Side-chain requirements of a minibinder against a Pedobacter single-stranded DNA-binding protein

The surface covered by the binder consisted mainly of β-strands of the single-stranded DNA-binding protein from Pedobacter, where aromatic and aliphatic side chains lay among lysines and polar residues. The starting design, a helical minibinder of 77 residues, met it with its second and third helices. All structures and effects on binding described here were computed, and none represents an experimental observation.

Target sequence: MKNSKNSLQLVGFAGSDPKIFNLESGKRMAKLSIAVNDSYRDSEGKSKTHWFDLIFWNNKMSLVEDIVKKGTKFSIKGSLTTQTFTDKDQKTVTKTAIVVNHLEIVSPEQEEE

Starting binder sequence: SMMVEAAKKARERVLQTAKDAAQAKKDGEAVLDQFLDIIEEMIEEAEEDEEELEELEEMRNQIIAMLFNFLEYFDNQ

Each trial made substitutions in the best binder found up to that point, termed the working design, and was compared with it.

(1) The combination E57A, L67W and F68Y was predicted to be very harmful. Ala57 gave up a contact with the target's Met1, while the larger Trp67 kept target Met29 and Trp57 and extended to Phe21, Asn22 and Leu23. Tyr68 formed a hydrogen bond with target Asp53 but left Phe21. Added bulk and polarity may have disturbed the fit on this hydrophobic patch, and the starting design was retained.

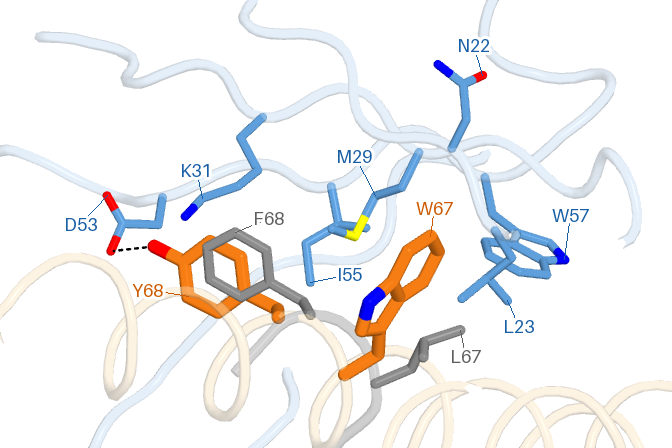
F68Y and L67W near target Leu23, Met29, Asp53 and Trp57, with old side chains in gray, new ones in orange and target residues in blue. The close-ups each come from a single predicted structure, whose polar contacts are dashed; a bond that most other predictions lack is treated as absent in the text.

(2) E40F, E58D and N69A were together predicted to be harmful. Phe40, in the second helix, rested against the target's Trp57 but could not replace the glutamate's hydrogen bond to it. Ala69 lost glancing contacts with target Gln83 and Lys95. These losses possibly outweighed a new hydrogen bond from Asp58 to target Asn3.

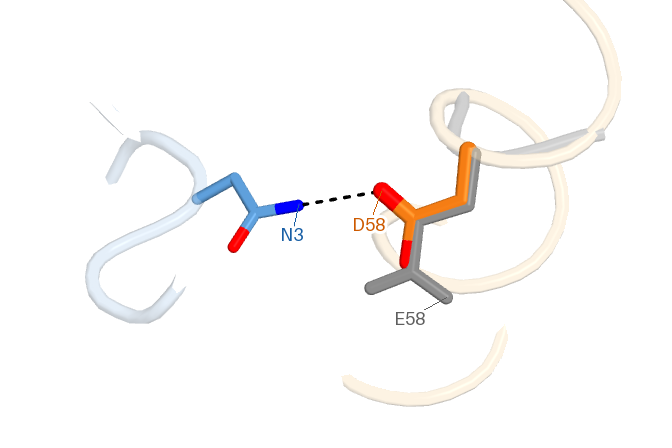
E58D beside target Asn3.

(3) E58D, R60K and N61D, all in the third helix, were predicted to be helpful. Asp58 again bonded to the target's Asn3, and Asp61 added a hydrogen bond to target Ser79 while remaining against Val99. Lys60, like the arginine before it, only grazed the target. The short carboxylates may have suited these polar partners, although neither was tested alone. All three substitutions entered the working design.

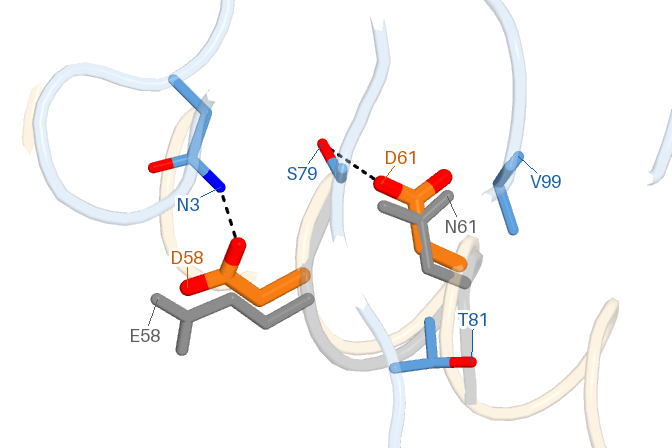
N61D and E58D with target Asn3, Ser79, Thr81 and Val99.

(4) For K8R, N69F and F70Y, the prediction was harmless, with no evident gain. Where Asn69 had only brushed the target's Gln83 and Lys95, the phenylalanine lay against both and reached Phe85, Thr96 and Ala97. Positions 8 and 70 made no stable contact before or after. The contacts did not explain why broader packing brought no benefit, and the set was not kept.

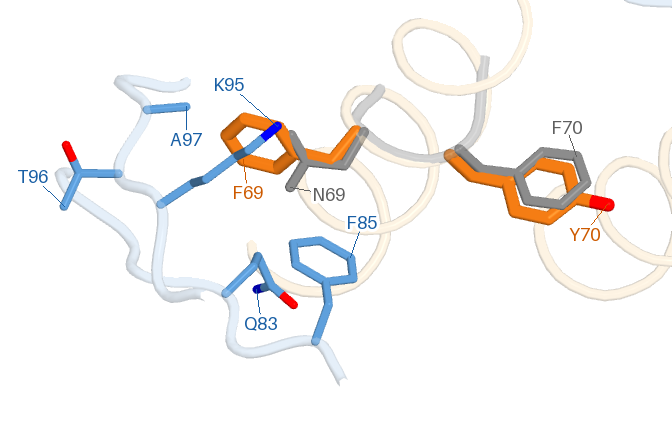
N69F and F70Y near target Gln83, Phe85, Lys95, Thr96 and Ala97.

(5) K8R and N69F, now accompanied by I39V, were likewise predicted to be harmless but no improvement. Phe69 covered much the same target patch, apart from Thr96, and neither isoleucine nor valine at position 39 engaged the target. The working design stayed as it was.

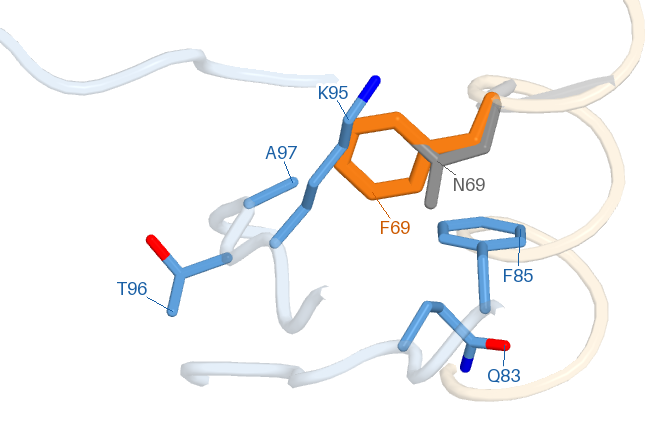
N69F with target Gln83, Phe85, Lys95 and Ala97.

(6) With A18S as their partner, K8R and N69F were predicted to be helpful. Phe69 lay on the target's Gln83, Lys95, Thr96 and Ala97, and the binder's first helix joined the interface: its Arg11 hydrogen-bonded to the backbone of target Thr84, and both Arg11 and Leu15 met target Phe85. Ser18, in a loop, made no steady contact, yet the two preceding trials had gained nothing without it, suggesting an indirect effect on the placement of that helix. All three were carried forward.

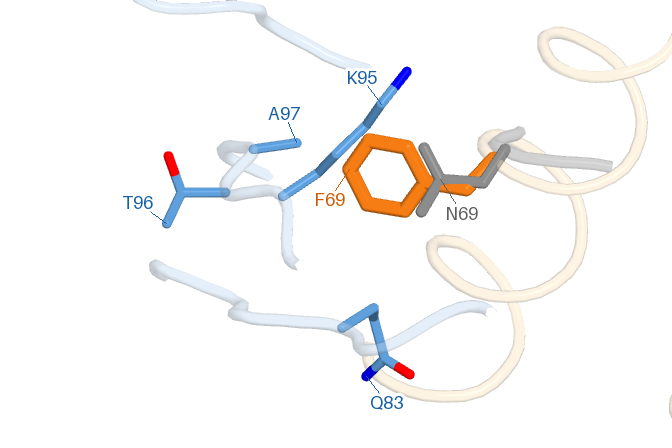
N69F against target Gln83, Lys95, Thr96 and Ala97.

(7) E29F, A65H and L71V gave a variant in which the changes were predicted to be severely harmful. Phe29 stayed on the target's Leu23 but lost the glutamate's hydrogen bond to the Glu24 backbone, and the smaller Val71 still touched target Phe21. His65 spread well beyond the alanine's partners, target Thr81 and Gln83, and bonded to Thr81. The binder's Arg11 and Ile64 meanwhile lost packing, perhaps reflecting a shifted fit.

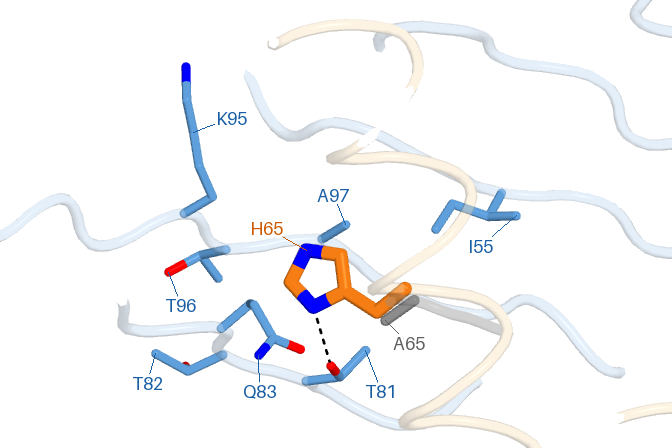
A65H among target Ile55, Thr81, Gln83, Lys95 and Ala97.

(8) The substitutions K26R, D61Y and F68I were predicted to be harmful. Arg26 remained peripheral, and Tyr61 reached only the target's Val99, as the aspartate had. Ile68 preserved contact with target Phe21, Met29 and Ile55 but not Lys31, and the binder's Glu40 lost its bond to target Trp57. A β-branched side chain may have filled the site less well than a flat ring.

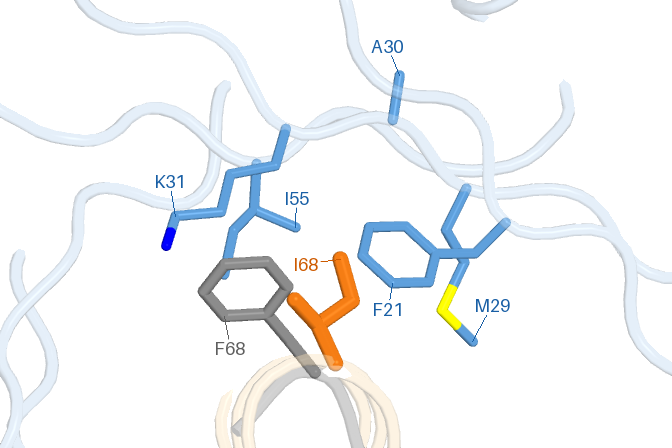
F68I with target Phe21, Met29, Lys31 and Ile55.

(9) L36S, I64L and A65Q were predicted to be strongly harmful. Ser36 abandoned the leucine's contact with the target's Trp57, and Leu64 kept that tryptophan but exchanged target Val99 for Met29. Gln65 made hydrogen bonds to target Thr81 and Gln83. These probably could not offset the thinner hydrophobic cover around Trp57, or the lost bond from binder Arg11 to target Thr84.

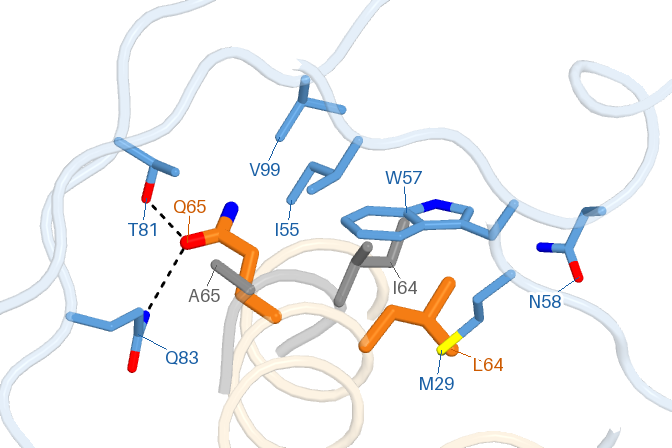
A65Q and I64L near target Met29, Trp57, Thr81, Gln83 and Val99.

(10) Little changed with R11K, D20T and D33V, which were predicted to be harmless and were not adopted. Lys11 lost the arginine's bond to the target's Thr84 backbone, and position 20 remained out of contact. Val33 still touched target Lys27 but forfeited the aspartate's salt bridge to it and hydrogen bond to Ser25. These polar links appeared dispensable here, perhaps because water competes for such groups at an interface rim.

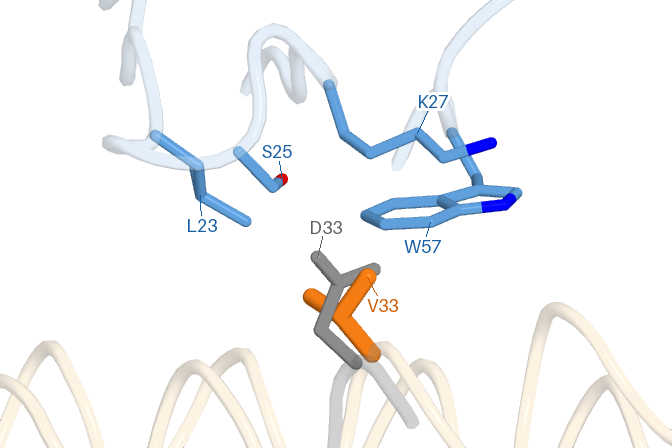
D33V near target Leu23, Ser25, Lys27 and Trp57.

(11) Q16L, I64K and F68Y were predicted to be highly harmful. Position 16 only skimmed the target's Gln90 in either form. Lys64 lost target Val99 and brought a charge to the hydrophobic site beside Trp57, a plausible source of the penalty. Tyr68 kept the phenylalanine's partners, but its hydroxyl found no hydrogen bond on the target.

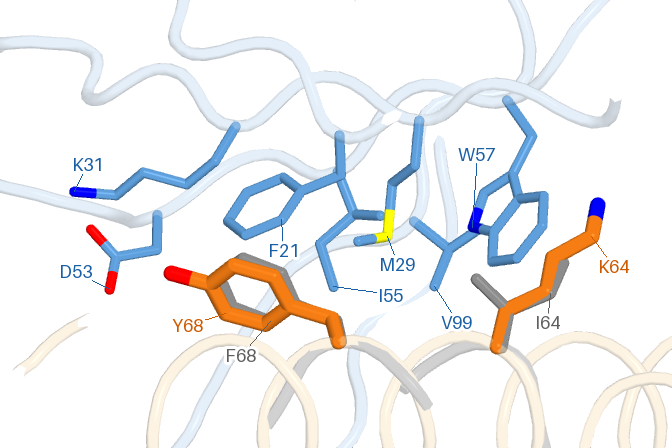
F68Y and I64K with target Phe21, Met29, Ile55, Trp57 and Val99.

(12) Taken together, A65Y, F68L and E72A were predicted to be harmless, leaving the working design in place. Tyr65 extended from the target's Thr81 and Gln83 toward Ile55 and Ala97, and Leu68 retained every partner of the phenylalanine. Ala72 lost salt bridges to target Lys31 and Lys95 but also removed a like charge near Asp53. Gains and losses may have cancelled; bulk at position 65 was evidently acceptable in this setting.

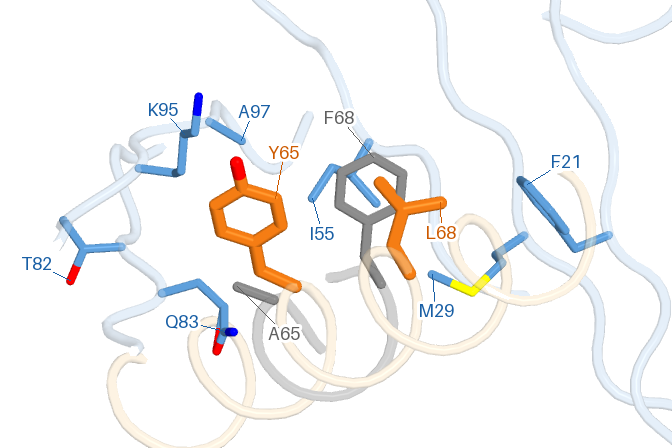
A65Y and F68L among target Phe21, Met29, Ile55, Gln83 and Ala97.

(13) The prediction for R11L, F69Y and E72R was harmful. Leu11 lost the arginine's hold on the target's Thr84 and Phe85, while Tyr69 left target Gln83 and bonded to the Thr96 backbone. Arg72 paired with target Asp53 in place of Lys31 and Lys95. Since alanine had been tolerated there, a positive charge near those lysines may have cost more than the missing salt bridges.

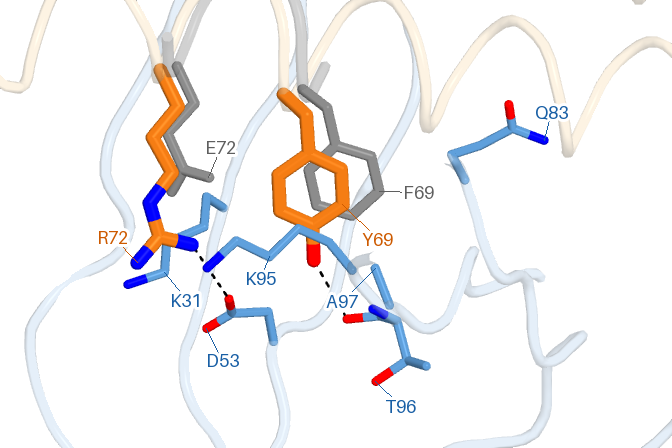
F69Y and E72R near target Lys31, Asp53, Lys95 and Thr96.

(14) A65K, F68L and F69T were predicted to be very harmful. The complex could not be modelled reliably, so no new contacts could be assigned. Leu68 had been tolerated in trial 12, which cast suspicion on the charge at position 65 or the removal of the ring that had covered target Gln83 and Ala97.

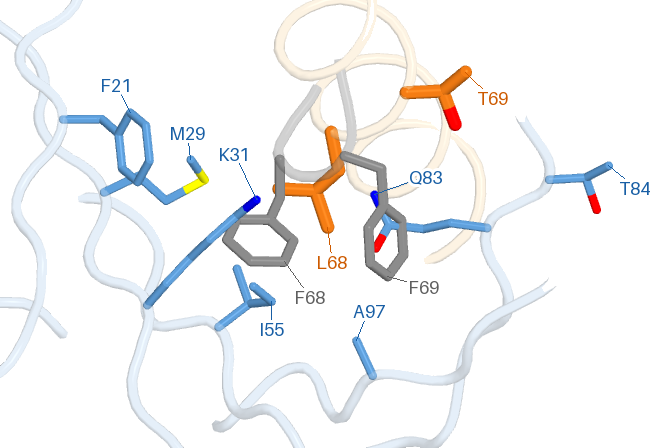
F68L and F69T with target Phe21, Met29, Ile55, Gln83 and Ala97.

(15) Near the binder's C-terminus, F70L, L71I and Y73N were predicted to be harmful. Ile71 maintained contact with the target's Phe21, but Leu70 lost target Phe85, and Asn73 only grazed Phe85 and Asp87, where the tyrosine had packed. The binder's Arg11 and Leu15 also left Phe85, suggesting that the two aromatic rings had supported a cluster around it.

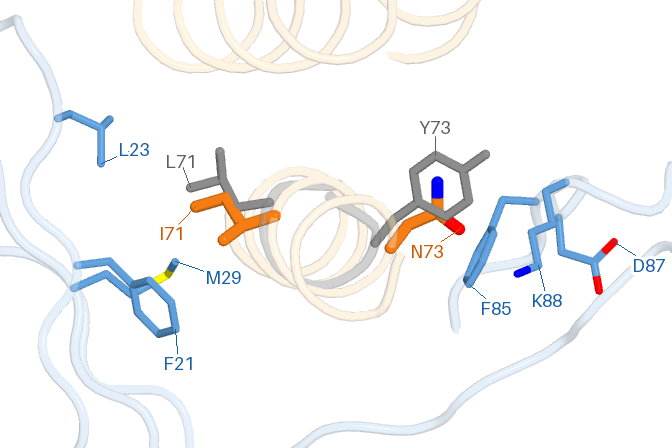
Y73N and L71I near target Phe21, Phe85, Asp87 and Lys88.

(16) E54I, A65K and F70I were predicted to be markedly harmful. Ile54 could not reproduce the glutamate's hydrogen bonds to the target's Ser4 and Lys5, and Ile70 lost target Phe85. Lys65 bonded to the backbone of target Lys95, but the binder's Glu72 lost its salt bridge to that residue. As in trial 14, a positive charge may have been ill suited to this position.

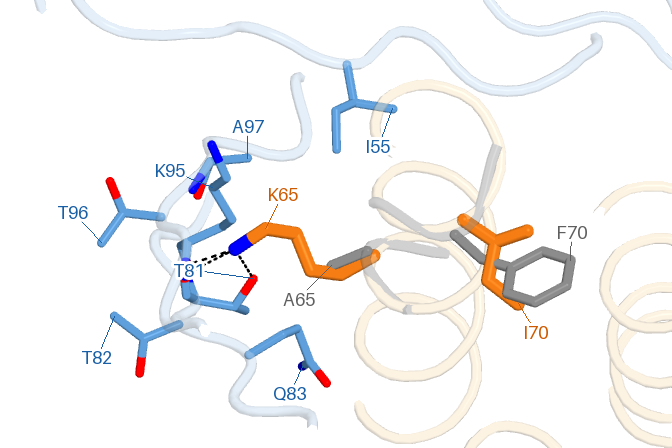
A65K among target Thr81, Gln83, Lys95 and Ala97.

The best design overall was that of trial 6, carrying K8R, A18S, E58D, R60K, N61D and N69F. It was predicted to bind far better than the starting design, with a confidently modelled interface.

Final binder sequence: SMMVEAARKARERVLQTSKDAAQAKKDGEAVLDQFLDIIEEMIEEAEEDEEELEELEDMKDQIIAMLFFFLEYFDNQ

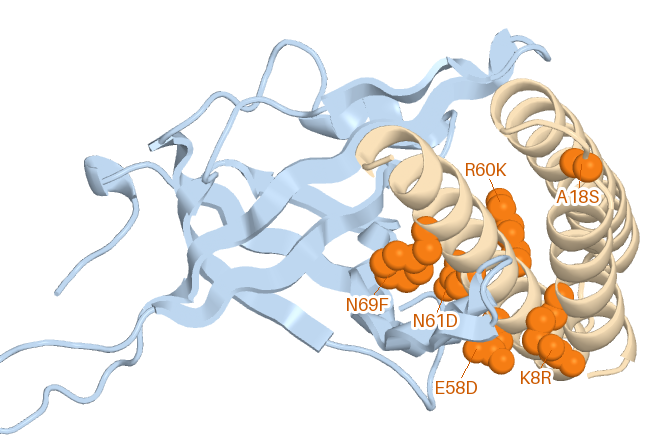
The final complex, with the target in pale blue, the binder in pale orange and side chains that differ from the start as orange spheres.

For this target, the predictions favored a hydrophobic center, with binder Leu36, Ile64 and Leu67 around target Trp57, and Phe68 and Leu71 against target Phe21. Position 68 accepted leucine in one setting, and position 65 suited alanine or, in that same setting, tyrosine. A further patch placed binder Phe69 over target Gln83 and Ala97, with Arg11, Leu15, Phe70 and Tyr73 around target Phe85; it came together in the design bearing Ser18. At the margins, the favored design offered acidic side chains to target lysines and hydrogen-bonding groups, notably at positions 29, 40 and 54, whereas those at 33 and 72 appeared more negotiable.

The predictions argued against positive charge at binder positions 64, 65 and 72, tyrosine at 68, a small polar residue at 36, and removal of the rings at 70 and 73. Because substitutions were made in groups, these individual assignments remained inferences. Additional contacts alone did not ensure better predicted binding, particularly when established ones were displaced.